Researcher: The target is a bacterial DUF7716 domain-containing protein, possibly one domain of it: MNLDKFYRRKISISEVIDCARLFNDDDTDKFAKFPYIYISSDEDESILDLETVCYLDNGPKIMDGKEVFPDFVNENGLDILCSGDVFMDVYDDLDERYPNFTKDQFIDALNYYMDNDDYIEF

The starting binder is a nanobody: EVQLVESGGGLVQPGGSLRLSCAASGVLYDIKAMGWFRQAPGKGREFVATHRILKTTSRTNYADSVKGRFTISRDNAGNSVYLQMNSLRAEDTAVYYCLFATANPLIRNSWDDYWGQGTQVTVSS

Modelled complex:
């Protein structure tokens, strides 16, 4: 699954979860990486819901010993929510242990993971 | 800069065994996962095995094609990962790559991947 058409445009967390499901189901490129997820610097990441506006883009690069985010991220006042690796690790755990999980449960799991470095138990 | 050094590859007959090792050349902090991937000529790199490290637990997963034949493990110090490969078949012929994933020290909620250079495994009569 190629997610490039979703890059650098407003997308809800609900829609990002849908993208994760499609990405997880597509095994045509096993080296593909899920994109980094960004939110506005004005958003409080501790108060995420399904309608929170996100943006997908590439991750930062190292330039002159510093992390440099994509131009789009800098120009639009965005901060990282998490990498695609973190997002998909949470998704894969829920898909395995709670295969009928809801999107609200995913939000709880992601917040728990980011706060505790552990998988949530429901 | 940390480098991963793989060893243990080689030529083996079908039904034989090999043990792959992968060691980090320096200190990796906050390791989240260790794993093995493989790539046969003309194919994409495919998942073989992972060991996911969490705060209170760990998880091991295997590709269906290797379950029951391959075993991933790590040393007690956590800087080396191993793949024991038993009952080898011709279709296991590939370059095997190890992976360490760590938390990014500068960017919250992000991982860095460290890949080895690969070790050739050839299963042939």
């Amino acid at each position: 699954m190629n997610l490039d058409k979703f890059y650098r445009r407003k997308i809800s967390i609900s829609e990002v979860i849908d993208c994760a499901r499609l990405f997880n189901d597509d095994d045509t490129d096993k080296f593909a990486k899920f994109p980094y997820i960004y939110i506005s610097s004005d958003e409080d990441e501790s108060i995420l819901d399904l309608e929170t506006v996100c943006y997908l883009d590439n991750g930062p690069k190292i330039m002159d010993g510093k992390e440099v985010f994509p131009d789009f991220v800098n120009e639009n006042g965005l901060d990282i929510l998490c990498s695609g690796d973190v997002f998909m690790d949470v998704y894969d755990d829920l898909d395995e242990r709670y295969p009928n999980f809801t999107k609200d449960q995913f939000i709880d799991a992601l917040n728990y993971y980011m706060d505790n470095d552990d998988y949530i138990e429901f | 800069e940390v480098q991963l050094v793989e060893s243990g590859g080689g030529l083996v007959q079908p039904g034989g065994s090999l043990r792959l090792s992968c060691a980090a050349s320096g200190v990796l902090y906050d390791i989240k996962a260790m794993g093995w991937f493989r790539q046969a000529p003309g194919k994409g790199r495919e998942f073989v095995a992972t060991h996911r490290i969490l705060k209170t637990t760990s998880r091991t997963n295997y590709a269906d094609s290797v379950k029951g034949r391959f075993t991933i493990s790590r040393d007690n110090a956590g800087n080396s990962v191993y793949l024991q490969m038993n009952s080898l078949r011709a279709e296991d012929t590939a370059v095997y790559y190890c992976l360490f994933a760590t938390a990014n020290p500068l960017i919250r909620n992000s991982w860095d991947d460290y890949w080895g250079q690969g070790t050739q495994v050839t299963v042939s009569s």

Where does it sit?

Modeller: On a largely acidic surface. Binder CDR2 lies against target Asp89, Asp93 and Asp117 to Tyr119, while CDR3 reaches Glu45, Glu67 and the stretch from Ile80 to Asp89. Numbering is sequential along each chain, not an antibody scheme. All structures and binding effects here are computed, not measured.

Researcher: The first step is R52D, R59G and R108Q. These binder arginines form salt bridges with target Asp89, Asp93 and Glu45, respectively. What happens?

Modeller: The predicted effect is strongly negative, with no reliable pose. Stripping positive charge and adding a carboxylate probably suits this acidic surface poorly. The start remains the running best.

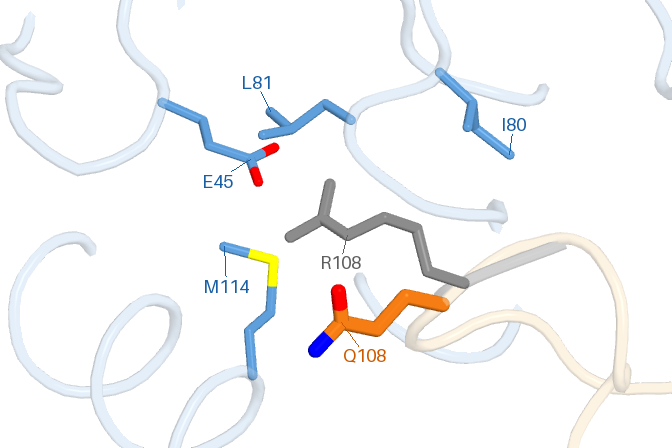
R108Q overlaid on the earlier pose near target Glu45 and Ile80, with the old side chain gray, the new orange and target residues blue. These views use one predicted model apiece and draw its polar contacts as dashes; the description keeps to bonds found in a majority of the models.

Researcher: And L54A, I107L and W111Y? Leu54 rests on target Asp118 and Tyr119, Ile107 on Pro60, Glu67 and Ile80, and Trp111 on Asp85, Val86 and Asp89.

Modeller: Predicted binding is essentially unchanged, so the start stays. Ala54 keeps the same partners, Leu107 trades Ile80 for Phe69, and Tyr111 adds hydrogen bonds to target Asp89 and Tyr113. Binder Arg52 and Arg59 lose some packing, perhaps offsetting that.

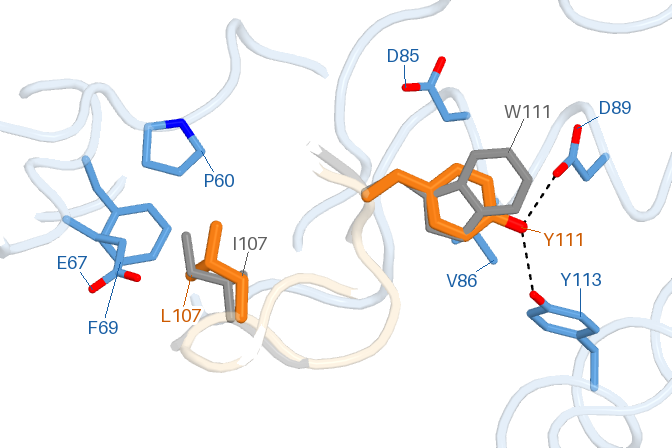
W111Y and I107L with target Pro60, Glu67, Phe69, Asp89 and Tyr113.

Researcher: What about R59Y, N109R and W111Y? Besides the Arg59 bridge and Trp111 packing, this touches Asn109, which hydrogen-bonds to the target backbone at Leu81 and Ser83 and nestles against Cys82 and Met114.

Modeller: They are predicted to weaken binding greatly, leaving no trustworthy pose. Tyr111 was tolerated before, so suspicion falls on the lost bridge or on crowding at 109.

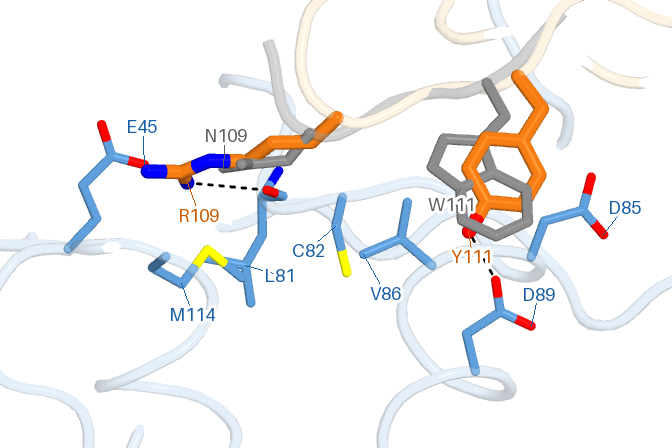
N109R and W111Y with target Leu81, Cys82, Asp85 and Asp89.

Researcher: Next come S58G, A103L and W111Y. Ser58 and Ala103 have no stable contact; Trp111 lies on the target helix around Val86.

Modeller: The predicted effect is large and positive, giving a new running best. Leu103 packs against target Asp117, Gly58 grazes Glu96, and Tyr111 hydrogen-bonds to Asp89 and Tyr113. The pose shifts, and binder Arg52 gains a bridge to Asp92. Tyr111 brought no net gain in earlier company, so the added packing or glycine's flexibility may contribute.

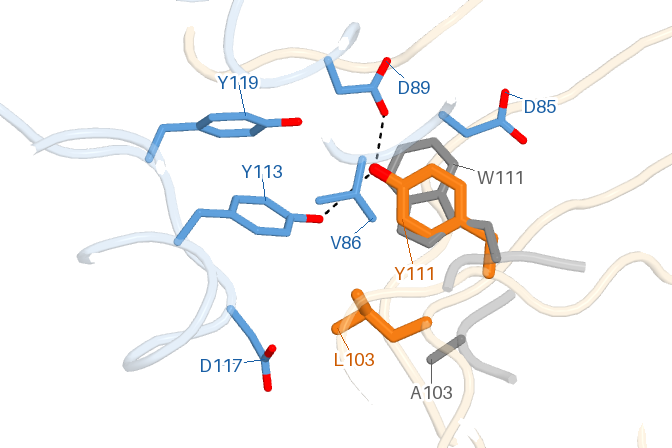
W111Y and A103L with target Asp89, Tyr113 and Asp117.

Researcher: Then L54I, T57S and Y111W? Leu54 now sits on target Asp89, Asp92 and Asp93, Thr57 hydrogen-bonds to Glu96, and Tyr111 has its bonds to Asp89 and Tyr113.

Modeller: Binding is predicted to weaken sharply, and no pose is dependable. Tryptophan lacks tyrosine's hydroxyl, a plausible cost, though the CDR2 substitutions may share responsibility.

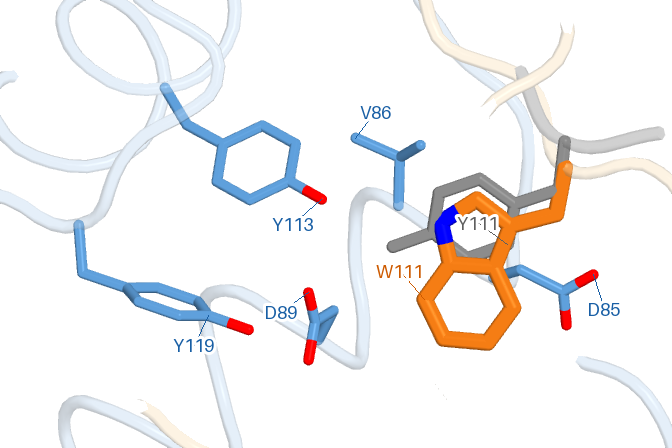
Y111W with target Asp85, Val86, Asp89 and Tyr113.

Researcher: How about L54H, K55G and N109F? Leu54 meets those aspartates, Lys55 bridges to target Asp118 and Glu121, and Asn109 holds the Leu81 backbone.

Modeller: A strongly negative predicted effect, without a credible pose. Glycine removes a complementary charge, and phenylalanine cannot reproduce the amide's hydrogen bond; either could matter.

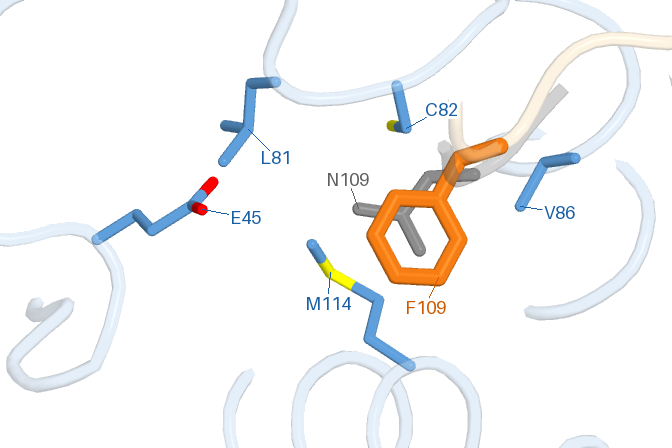
N109F with target Leu81, Cys82 and Met114.

Researcher: Consider T56N, G58Q, N109G and Y111N. Thr56 touches target Glu96 and Arg97, Gly58 skims Glu96, Asn109 bonds to Leu81, and Tyr111 to Asp89 and Tyr113.

Modeller: These are predicted to weaken binding considerably. In a shifted pose, Asn56 bonds to target Asp118 and Gln58 finds no partner. Gly109 retains only backbone bonds to Ser83, and Asn111 merely brushes the surface. Shrinking both CDR3 side chains probably loosens their grip.

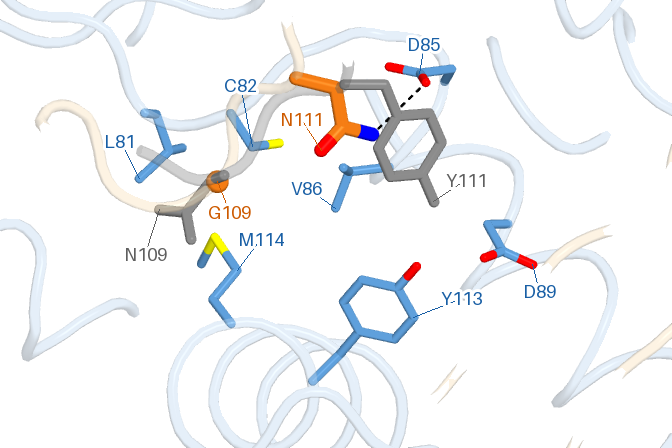
N109G and Y111N with target Leu81, Cys82, Asp89 and Tyr113.

Researcher: What of I53V, L54F and S110P? Ile53 just reaches target Tyr119, Leu54 lies on the aspartates, and Ser110 lightly touches Tyr36, Ile80, Ser83 and Val86.

Modeller: The predicted effect is very negative, and the placement is uncertain. A ring may crowd position 54, or proline may distort the loop beside binder Asn109 and Tyr111.

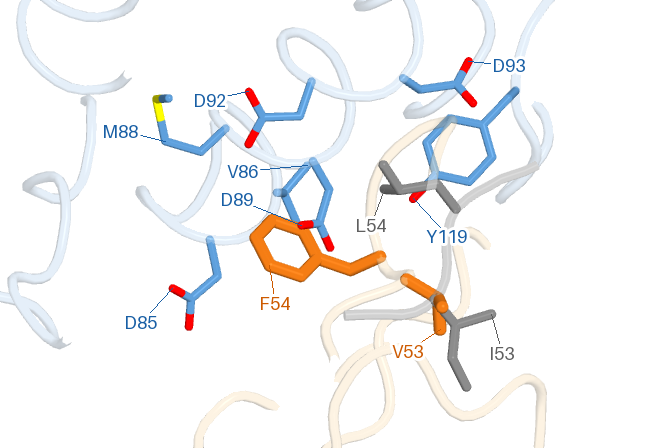
L54F and I53V overlaid on the earlier pose near target Asp89, Asp92, Asp93 and Tyr119.

Researcher: And L106R, I107W and N109Y? Leu106 grazes target Glu67, Ile107 packs against Pro60, Glu67 and Ile80, and Asn109 against Cys82 and Met114.

Modeller: Predicted binding weakens greatly, with no convincing pose. The larger side chains may not fit along the target strands, and the amide at 109 is lost.

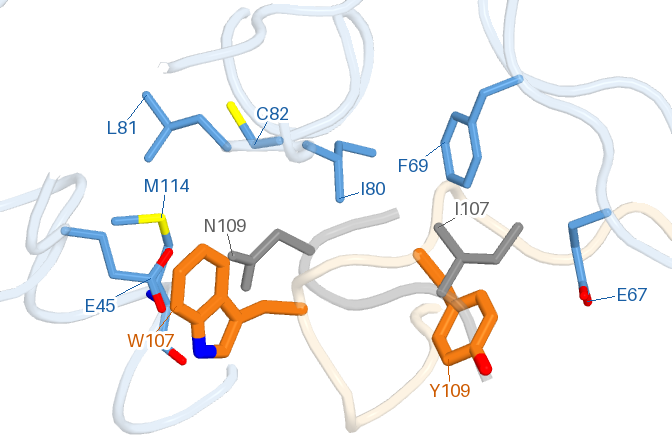
N109Y and I107W overlaid on the earlier pose near target Glu67, Ile80, Leu81 and Cys82.

Researcher: Now K55R, R59G and R108K. Lys55 pairs with target Asp118 and Glu121, Arg59 now with Asp92 and Asp95, and Arg108 with Glu45.

Modeller: The set is predicted to weaken binding markedly, and no firm pose emerges. Only R59G removes a charge, making it the likeliest cause, though it is not isolated.

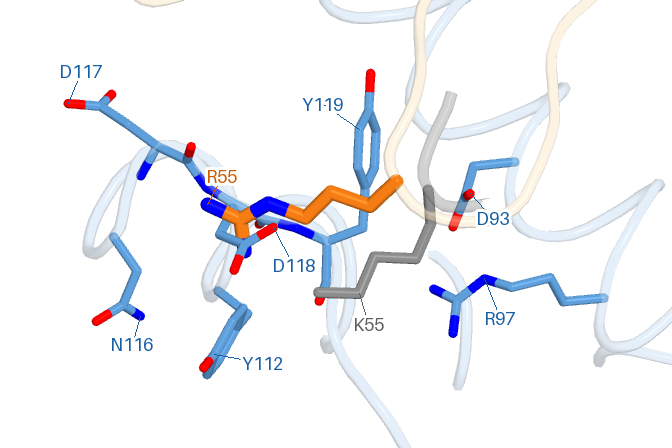
K55R overlaid on the earlier pose near target Asp93, Arg97, Asp118 and Tyr119.

Researcher: What follows from T56S, T57M, R59N and Y111A? Both threonines hydrogen-bond to target Glu96, Arg59 bridges to Asp92 and Asp95, and Tyr111 covers Val86 and Asp89.

Modeller: A large negative predicted effect, with the pose unresolved. Losing a charge and an aromatic ring probably undermines both loops at once.

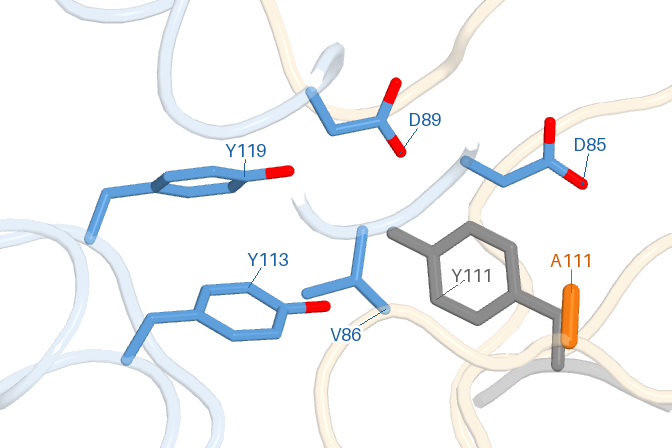
Y111A overlaid on the earlier pose near target Val86, Asp89 and Tyr113.

Researcher: Take L54N, G58P and L106F. Leu54 contacts target Asp89, Asp92 and Asp93; Gly58 and Leu106 only skim Glu96 and Glu67, respectively.

Modeller: They are predicted to weaken binding substantially. The pose moves: Asn54 lies on target Asp118 and Tyr119, Pro58 loses contact, and Phe106 still skims Glu67. Binder Arg52 loses its Asp92 bridge, and binder Arg59 nears the like-charged target Arg97. Proline's rigidity may disfavor the previous CDR2 arrangement.

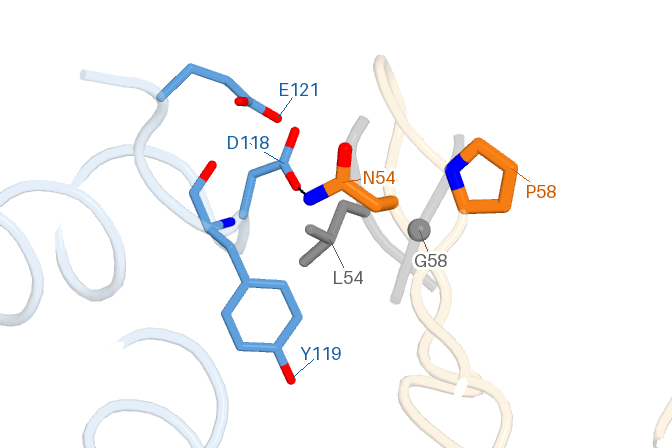
L54N and G58P with target Asp118, Tyr119 and Glu121, the old binder overlaid on the new pose.

Researcher: How do M34V, A101R, L106Y and R108K fare? Met34 and Ala101 have no lasting contact, Leu106 brushes target Glu67, and Arg108 engages Glu45 and Ile80.

Modeller: They are predicted to strengthen binding, and this becomes the running best. Arg101 bridges to target Asp85 and packs against Phe31. Lys108 keeps the same partners, Tyr106 still only brushes Glu67, and Val34 stays off the interface. The new charge pair is the most plausible explanation, though four substitutions arrive together.

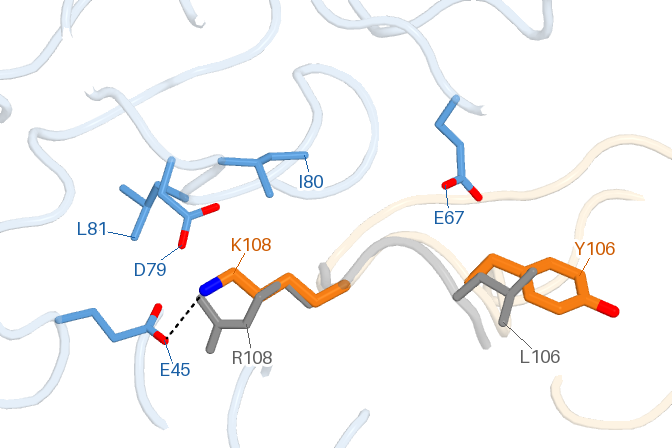
R108K and L106Y with target Glu45, Glu67 and Ile80.

Researcher: Next, A33F, K55W and R59K. Ala33 touches target Phe31, Lys55 bridges to Asp118 and Glu121, and Arg59 bridges to Asp92 and Asp95 and hydrogen-bonds to Asn24.

Modeller: The predicted effect is heavily negative, with no secure pose. Tryptophan forfeits a charge, phenylalanine may crowd target Phe31, and lysine may not match arginine's spread of hydrogen bonds.

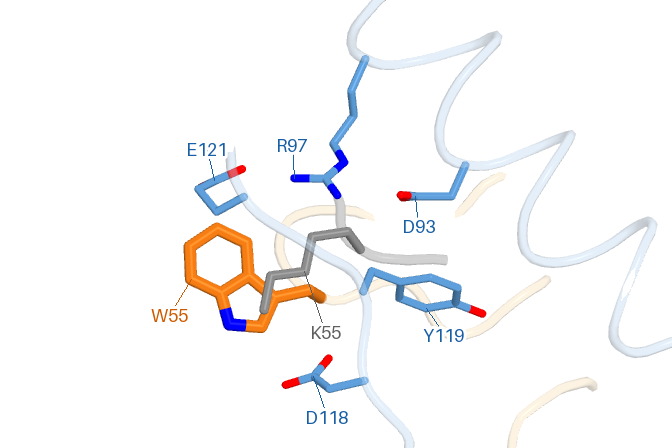
K55W with target Arg97, Asp118, Tyr119 and Glu121.

Researcher: And T50D, I53V, T57I and Y106F? Thr50 rests on target Phe31, Thr57 bonds to Glu96, and Ile53 and Tyr106 graze Tyr119 and Glu67, respectively.

Modeller: Binding is predicted to weaken a great deal. The pose shifts, positions 50, 53 and 57 lose contact, and binder Arg52 loses its bridge to target Asp89. Phe106 still grazes Glu67. Aspartate probably makes a poor neighbor for Phe31, and isoleucine has no hydroxyl for Glu96.

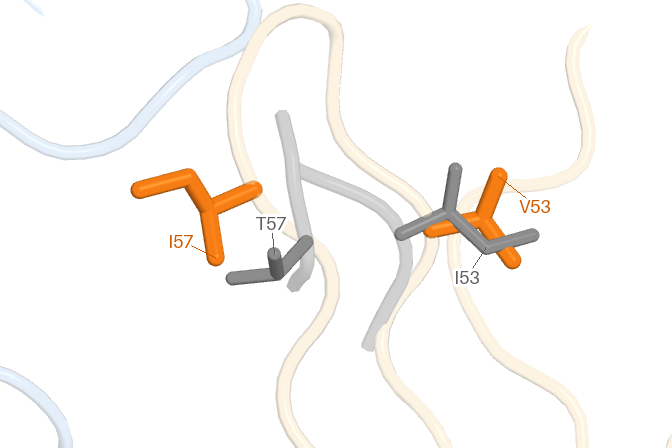
T57I and I53V, the old binder overlaid on the new pose, with no target residue close enough to draw.

Researcher: What about R52K, T57S, L99K and L103S? Arg52 bridges to target Asp89 and Asp92, Thr57 bonds to Glu96, Leu99 packs against Phe31, and Leu103 against Asp117.

Modeller: The predicted effect is strongly negative. Lys52 keeps the Asp89 bridge and touches Tyr119 but misses Asp92, while the other three lose contact. Retaining charge or a hydroxyl seems insufficient when shape changes and leucine packing disappears.

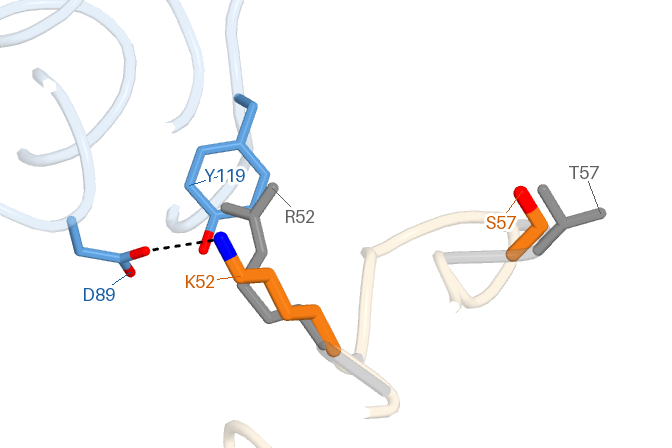
R52K and T57S with target Asp89 and Tyr119, the old binder overlaid on the new pose.

Researcher: Then L54G, T56D and N104S? Leu54 lies against target Asp89, Asp92, Asp93 and Tyr119, Thr56 against Arg97, and Asn104 has no regular partner.

Modeller: The predicted effect is positive, making this the running best. Gly54 only brushes Tyr119, Ser104 makes no contact, and Asp56 sits near the like-charged target Glu121, so their own contacts don't explain it. Removing leucine may make room for binder Arg52, which trades its Asp89 bridge for one to Asp93.

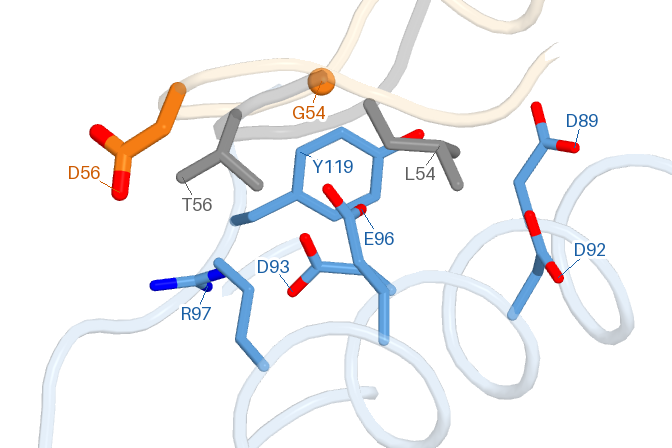
L54G and T56D with target Asp89, Asp92, Asp93 and Arg97.

Researcher: Which design is best overall?

Modeller: That one, combining S58G, A103L and W111Y with M34V, A101R, L106Y and R108K, then L54G, T56D and N104S. It is predicted to bind far more strongly than the start, with a confidently modelled interface: EVQLVESGGGLVQPGGSLRLSCAASGVLYDIKAVGWFRQAPGKGREFVATHRIGKDTGRTNYADSVKGRFTISRDNAGNSVYLQMNSLRAEDTAVYYCLFRTLSPYIKNSYDDYWGQGTQVTVSS

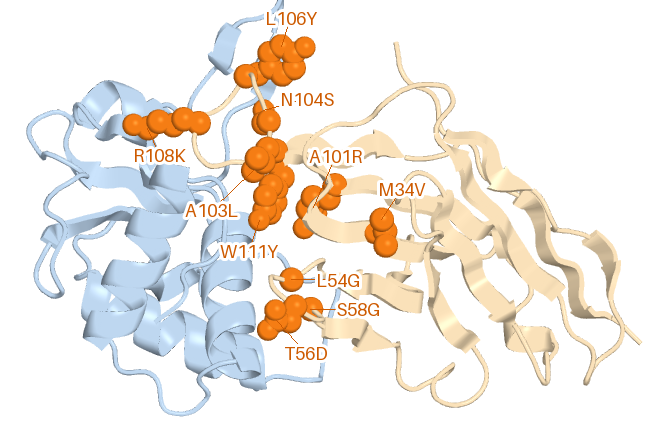
The final complex, target pale blue and binder pale orange, with side chains that differ from the start as orange spheres.

Researcher: So what does this target want from a binder?

Modeller: The predictions favor positive side chains placed against its carboxylates: binder Arg52 at target Asp92, Asp93 and Glu96, Arg59 at Asp92 and Asp95, Lys55 at Asp118, Arg101 at Asp85, and lysine or arginine at 108 for Glu45.

They also favor a small amide, binder Asn109, against the target's Leu81 backbone, and Tyr111 bonding to target Asp89 and Tyr113. Packing comes from binder Leu103 on target Asp117, Ile107 on Pro60 and Glu67, and framework Phe37 on Phe31. Glycines at 54 and 58 appear to suit CDR2.

Avoid replacing Arg52, Arg59 or Asn109, removing the charge at 55 or the ring at 111, and putting rings at 54 or proline at 58 or 110. Every variant doing so is predicted to bind much more weakly, although each carries other substitutions, so no single position's role is proven.